Q: What is the target, and where does the binder sit?

A: It is a lipocalin/cytosolic fatty-acid binding domain-containing protein from Panagrolaimidae nematodes. The site combines a largely hydrophobic helical patch with neighboring loops and strands. All structures and outcomes here are model predictions and may not reflect real binding.

Q: The binder is a helical minibinder of 81 residues, and these are the sequences.

Target: MDAFIGKWEHVECENFDAYMKQIGVGMIQRKMAGALKPTITYEKNGNKWKITVASSVKNTVTEFELDVEFEETTPDGRKAKSTFHFENGKLIQIQKSDKDSRFERWIEGDHLITTGECEGVKYKRVNKRV

Starting binder: GEPPLEPLSDDERREVRKVVRQYRRYEKNGGDDFTDDDAQRLLKALKKFTKILEKAPPSDFDDSDVQLLLRLIQFLAAFQQ

Backbone model:
Amino acid sequence: MDAFIGKWEHVECENFDAYMKQIGVGMIQRKMAGALKPTITYEKNGNKWKITVASSVKNTVTEFELDVEFEETTPDGRKAKSTFHFENGKLIQIQKSDKDSRFERWIEGDHLITTGECEGVKYKRVNKRV
Amino acid sequence: GEPPLEPLSDDERREVRKVVRQYRRYEKNGGDDFTDDDAQRLLKALKKFTKILEKAPPSDFDDSDVQLLLRLIQFLAAFQQ
């Protein structure tokens, strides 16, 4: 998982509007979110991981340990419980709420690939190492 | 040390009300007339108010328009993981 360490700038995203609609995000918010091009930073301190997502509006920080459940708030305001697992070169996040989401993240060369899925609707994001 | 709190000015409160009124109008209409230019204008306003609201005292958050603006900022910040 140490290959994730570093800074990753936005390249492209596919089917993000459909995914956001599936999780209950309204059209205004989908248009605003779709216009953001976030930079993602991964850091490690011992067993703790830190993901910083930097956008033109506000930065967020997620801190986790692999295989340790934690609480977070989904973008649409729902409370969720998430756990991160690292398997076969993929960082997998299971987010449990009213509607469960599964995220998978892996490295292809200098590219960080993210997929997210909720109830059969899947998006893909590509970031590149800077 | 914590930076000092900076209450919203009268001009800033008027701007919040204007932005929130426009957002609520689009939301009520289901976004039918909401353009990409409208999205960019809202993002610019939210970017401005992100810094202002980080310093605002708790009493400013009793205002429902300020609360809505904060929820939009938090939504956009959280969504990009």

What happens with F75S and F79M, in the binder's fourth helix?

A: The modelled interface is about as good as before, so the starting binder remains the working design. S75 trades the ring's contacts with target V25, Q29, A33 and P75 for a hydrogen bond to the backbone of that proline. M79 loses target F16 and I23, keeps M20, V25 and P75, and adds A33 and a backbone hydrogen bond to R125. Gains and losses may cancel.

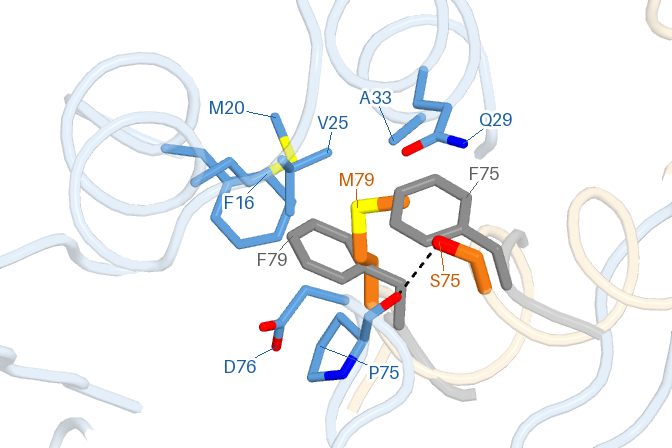
F75S and F79M near target M20, V25, Q29 and P75, with old side chains gray, new ones orange and target residues blue. Each close-up shows one of several predicted models, with close polar atoms joined by dashes; some don't hold up in repeat predictions, and the text doesn't count them.

Q: What does Y23Q do in the first helix?

A: It is expected to reduce affinity. The tyrosine rests against target I28, and with glutamine the binder cannot be placed reliably. A flexible, polar side chain is probably a poor partner for isoleucine.

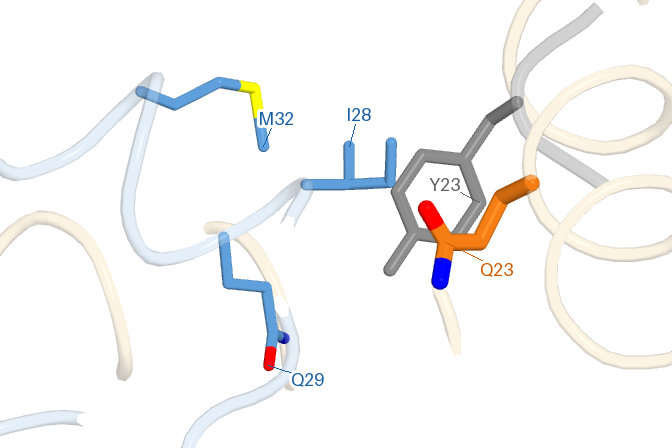
Y23Q laid onto the earlier design's pose, beside target I28, Q29 and M32.

Q: And Y26V with G31A?

A: The modelled interface deteriorates. Binder Y26, in the first helix, also lies against target I28, while the loop residue G31 only grazes target M27 and I28. The mutant's position is uncertain, so its contacts cannot be read. Either the lost ring or a less flexible loop could be responsible.

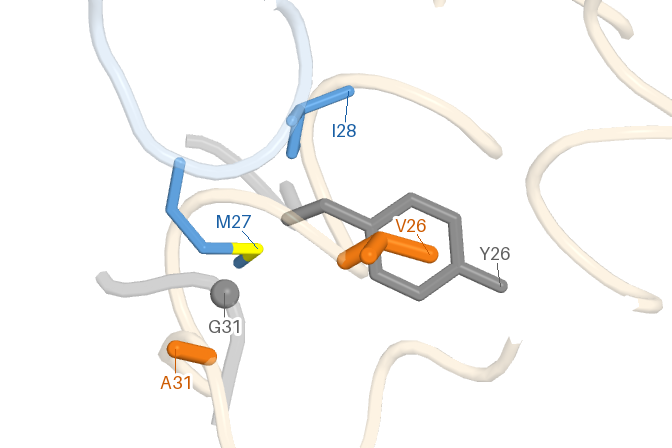
Y26V and G31A beside target M27 and I28.

Q: How does Y23H fare?

A: Predicted affinity falls, and again no dependable binding arrangement emerges. Histidine is aromatic, but smaller and more polar than tyrosine. Taken with the glutamine mutant, this suggests that target I28 needs a broad, less polar face against it.

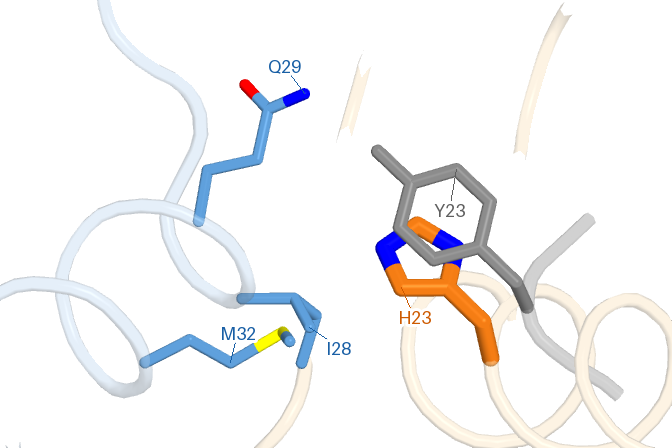
Y23H near target I28, Q29 and M32.

Q: What about D36G in the second helix, with A77E in the fourth?

A: The pair is expected to reduce affinity and is not kept. Binder D36 forms a salt bridge with target K31, and binder A77 touches target K58. Glycine removes the charge and may loosen the helix. The mutant's placement is too uncertain to tell whether the glutamate pairs with K58, or which mutation costs more.

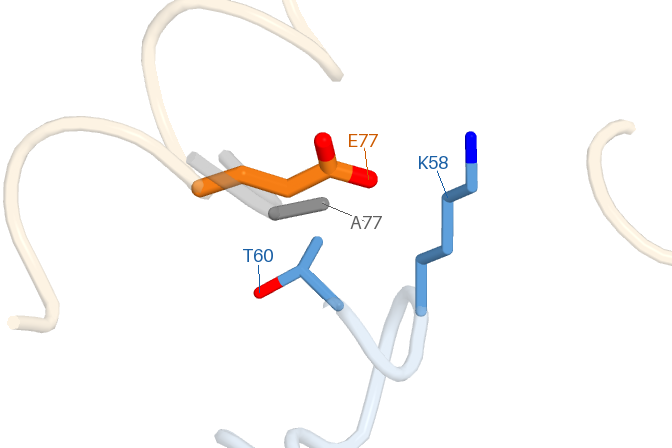
A77E beside target K58 and T60.

Q: What comes of L42F and T50N, both in the second helix?

A: The modelled interface improves, and this mutant becomes the working design. N50 preserves the threonine's hydrogen bond to the backbone of target V57 and its contact with K58. F42 touches target M32 less than the leucine does, but binder F34 and A39 now reach M32, and binder L43 reaches target A35. The helix may settle more snugly, though neither mutation can be credited alone.

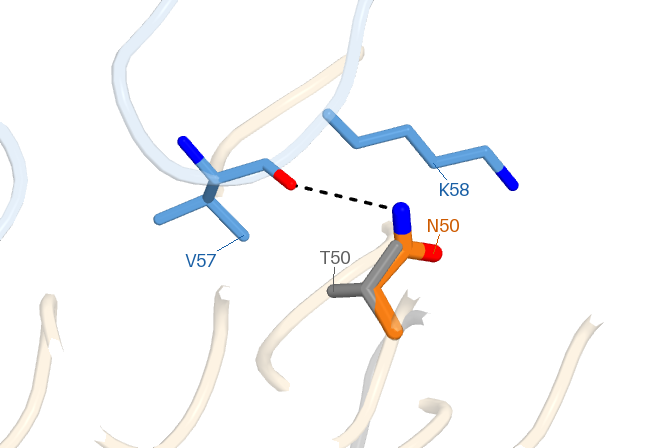
T50N beside target V57 and K58.

Q: And L43A with L46M, in the same helix?

A: The modelled interface deteriorates sharply. Binder L43 lies among target M32, A35, L36 and V57, whereas alanine only brushes L36, S56 and V57. M46 keeps its predecessor's contact with target V57 and adds M32, but the salt bridge from binder D36 disappears. A gap in the hydrophobic patch is a plausible cause, although the methionine may contribute.

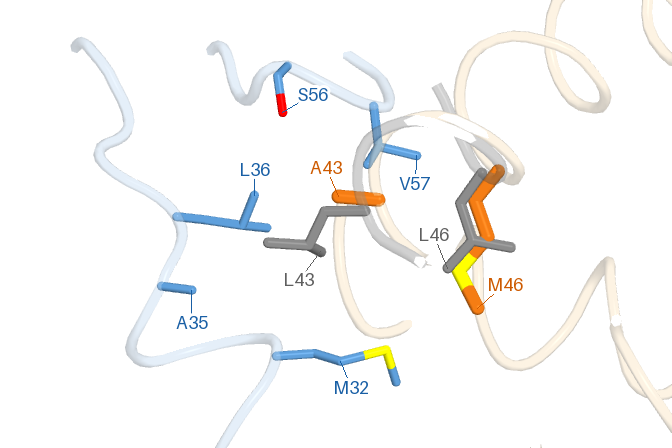
L43A and L46M among target M32, A35, L36, S56 and V57.

Q: What does F79L do?

A: It is expected to enhance affinity and joins the working design. The leucine keeps target V25 and P75, giving up the ring's contacts with F16, M20 and I23. Meanwhile binder Y23 and L72 gain target M32, and binder Q74 hydrogen-bonds to target K58, though a few other contacts lapse. A smaller hydrophobic side chain may let the rest of the binder seat better.

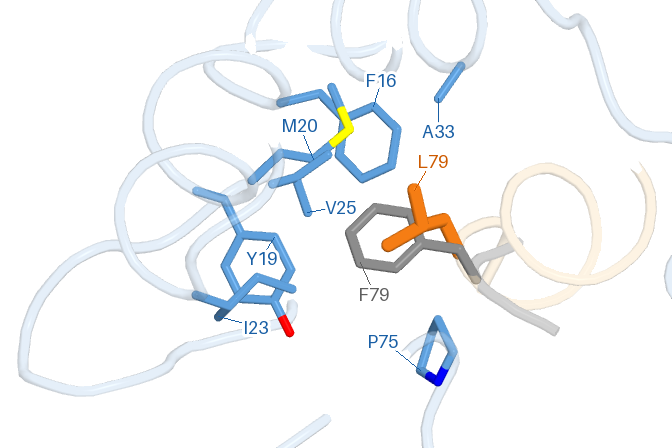
F79L near target F16, M20, I23, V25 and P75.

Q: How about F61R with A78R?

A: The modelled interface improves, and both mutations are carried forward. In the fourth helix, R78 retains the alanine's contact with target P75 and extends to T73, while binder Q74 loses its hydrogen bond. Position 61, in the third helix, makes no consistent contact with the target as either residue. The arginine's reach at 78 may help, but an indirect effect from 61 is also possible.

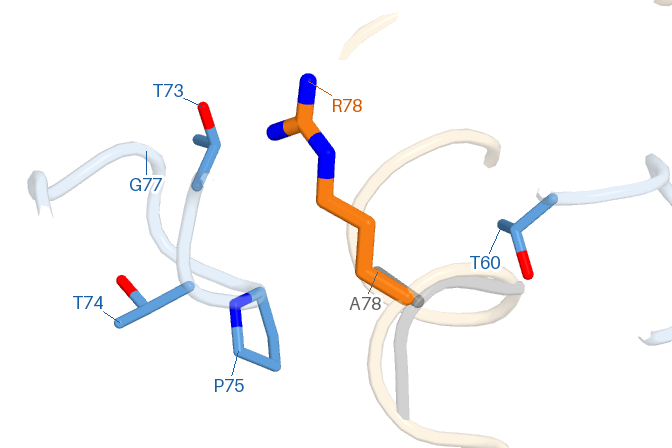
A78R near target T73, T74 and P75.

Q: What follows from A39S and Q81L?

A: Affinity is expected to drop. In the second helix, binder A39 sits against target K31 and M32, which serine hardly reaches. The terminal Q81 by now touches target F103 and hydrogen-bonds to R105 and, through a backbone bond, Y123. Leucine goes to target I40 and V53 instead. The salt bridge from binder D36 is lost too, so the new hydrophobic contacts may not repay the polar ones.

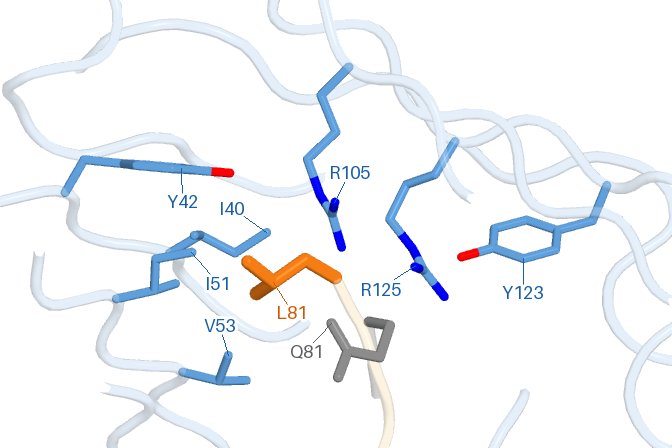
Q81L among target I40, V53, R105, Y123 and R125.

Q: And I73V, in the fourth helix?

A: The modelled interface deteriorates. Isoleucine spans target V57 and K58, but valine, one carbon shorter, reaches only K58. Binder N50 also loses target K58, and binder Y23 and L72 each lose a contact. That extra carbon seems to help seat the binder against this loop.

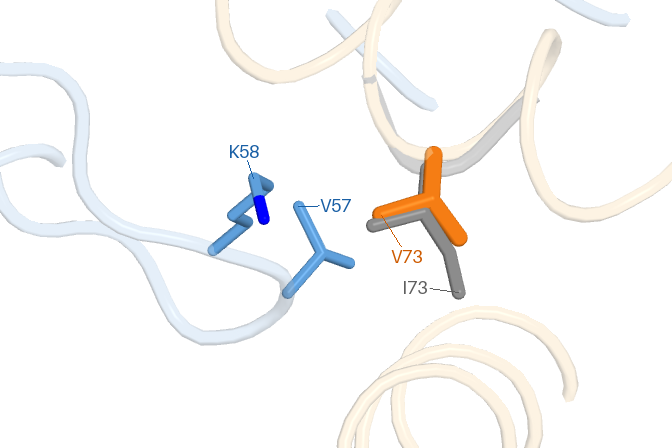
I73V beside target V57 and K58.

Q: What is the effect of F75L?

A: Predicted affinity is essentially unchanged, and the working design keeps its phenylalanine. Leucine holds on to target Q29 and P75 while releasing V25 and D76. Since the earlier mutant with serine here also comes out level, the ring appears dispensable.

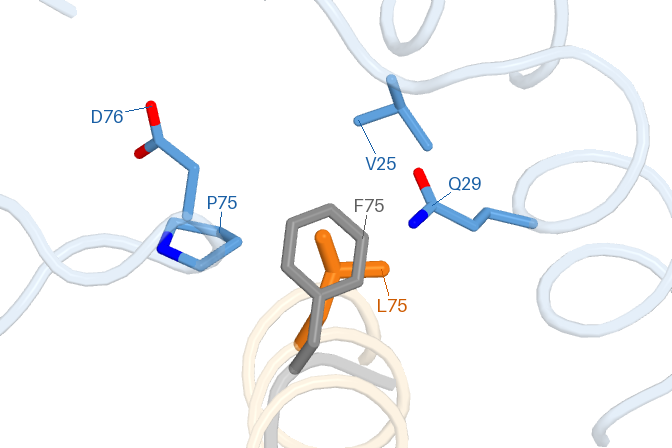
F75L near target V25, Q29, P75 and D76.

Q: What about K47R and F49V, in the second helix?

A: Together they are expected to reduce affinity. R47 keeps the lysine's contact with target S56 and adds V57, while binder N50 loses target K58. Neither residue at 49 engages the target consistently. The contacts explain little here, and removing the phenylalanine might disturb the binder's own fold.

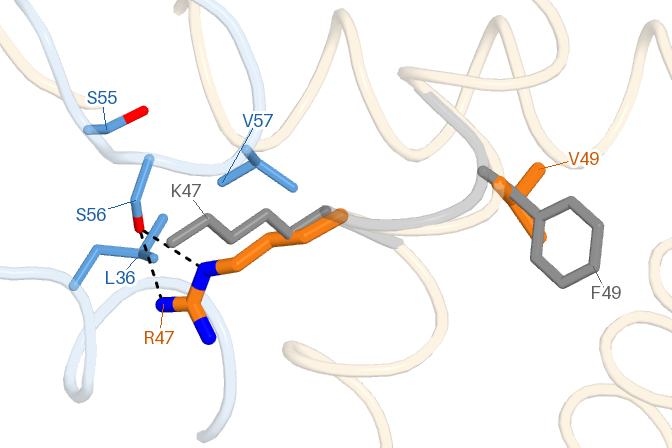
K47R and F49V, with target L36, S55, S56 and V57.

Q: Next, P57T?

A: The modelled interface holds steady, and the mutation is not adopted. This binder loop position has no lasting contact with the target as either proline or threonine, which fits the lack of effect.

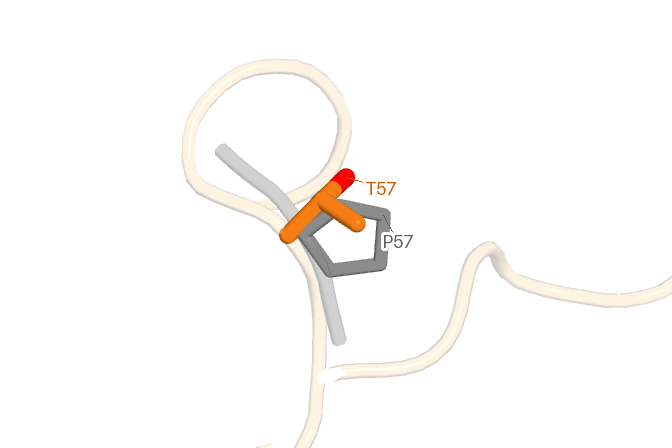
P57T, with no target residue close enough to be drawn.

Q: How do Y26S and L79S fare?

A: The modelled interface deteriorates. S26 still touches target I28, but offers far less surface than tyrosine. S79 keeps target P75 and loses V25. Binder Y23 and L72 both lose target M32, although binder L76 gains L36 and V57. Small polar residues probably cover these hydrophobic spots poorly, but the two effects cannot be separated.

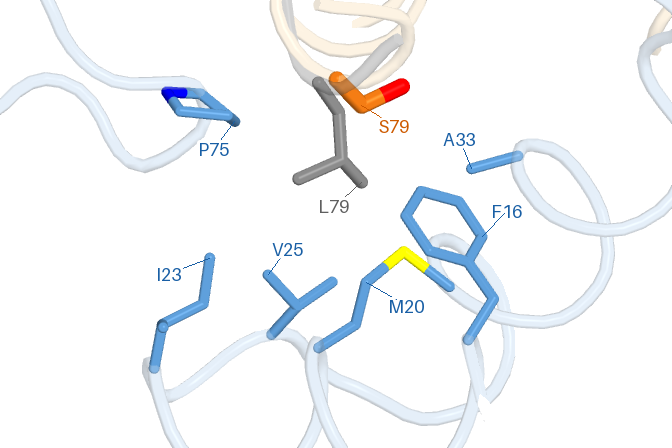
L79S near target V25, A33 and P75.

Q: And F34L with L43Y?

A: A large loss of affinity is predicted. The binder's loop residue F34 covers target I28, K31 and M32, whereas leucine only skims the last two. Y43 keeps target M32 and L36, hydrogen-bonds to their backbones, and adds A35, S56 and V57. Yet binder Y23 loses target M32, Y26 loses I28, and D36 loses its salt bridge. The bulky tyrosine may push the binder away, or the missing phenylalanine may leave that side unsupported.

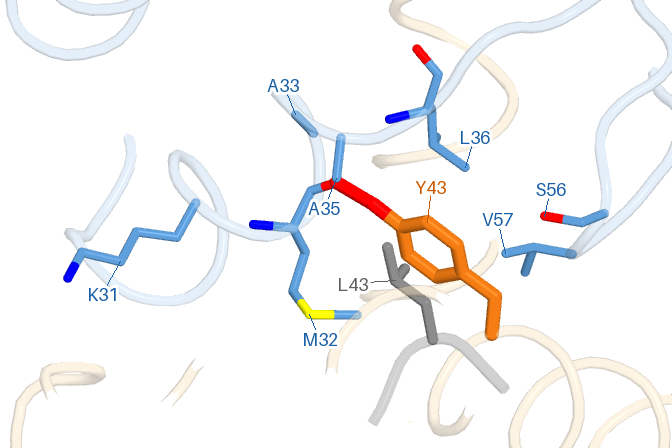
L43Y among target M32, A35, L36, S56 and V57.

Q: Which design is best overall?

A: It is the one carrying L42F, T50N, F61R, A78R and F79L. Its modelled interface is greatly improved over the start and is predicted with confidence.

Final binder: GEPPLEPLSDDERREVRKVVRQYRRYEKNGGDDFTDDDAQRFLKALKKFNKILEKAPPSDRDDSDVQLLLRLIQFLARLQQ

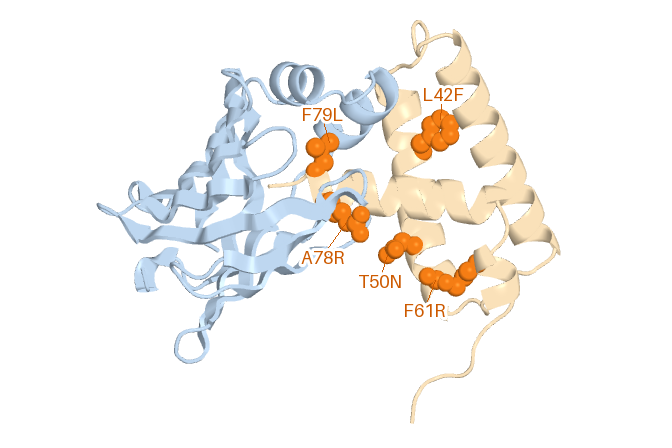
The final complex, with the target pale blue, the binder pale orange and the side chains that differ from the start as orange spheres.

Q: What does this target want from a binder?

A: The predictions favor close hydrophobic cover over target I28, M32 and L36. On the binder, that means aromatic residues at 23, 26 and 34, alanine at 39 and leucine at 43. Binder I73 suits target V57 and K58, and leucine is preferred to phenylalanine at 79, against target V25 and P75. Of these, only 23, 73 and 79 are tested singly.

Around that patch, the favored design has polar partners: binder D36 for target K31, N50 for the backbone of target V57, Q80 for target A33 and R125, and Q81 for target R105 and Y123. F42 and N50 are favored as a pair, as are R61 and R78, while binder positions 57 and 75 look tolerant.

The predictions argue against glutamine or histidine at 23 and valine at 73. With the doubt that paired mutations bring, they also disfavor serine at 26 or 79, a much smaller or larger residue at 43, and added contacts that come at the cost of the salt bridge and the cover over target I28 and M32.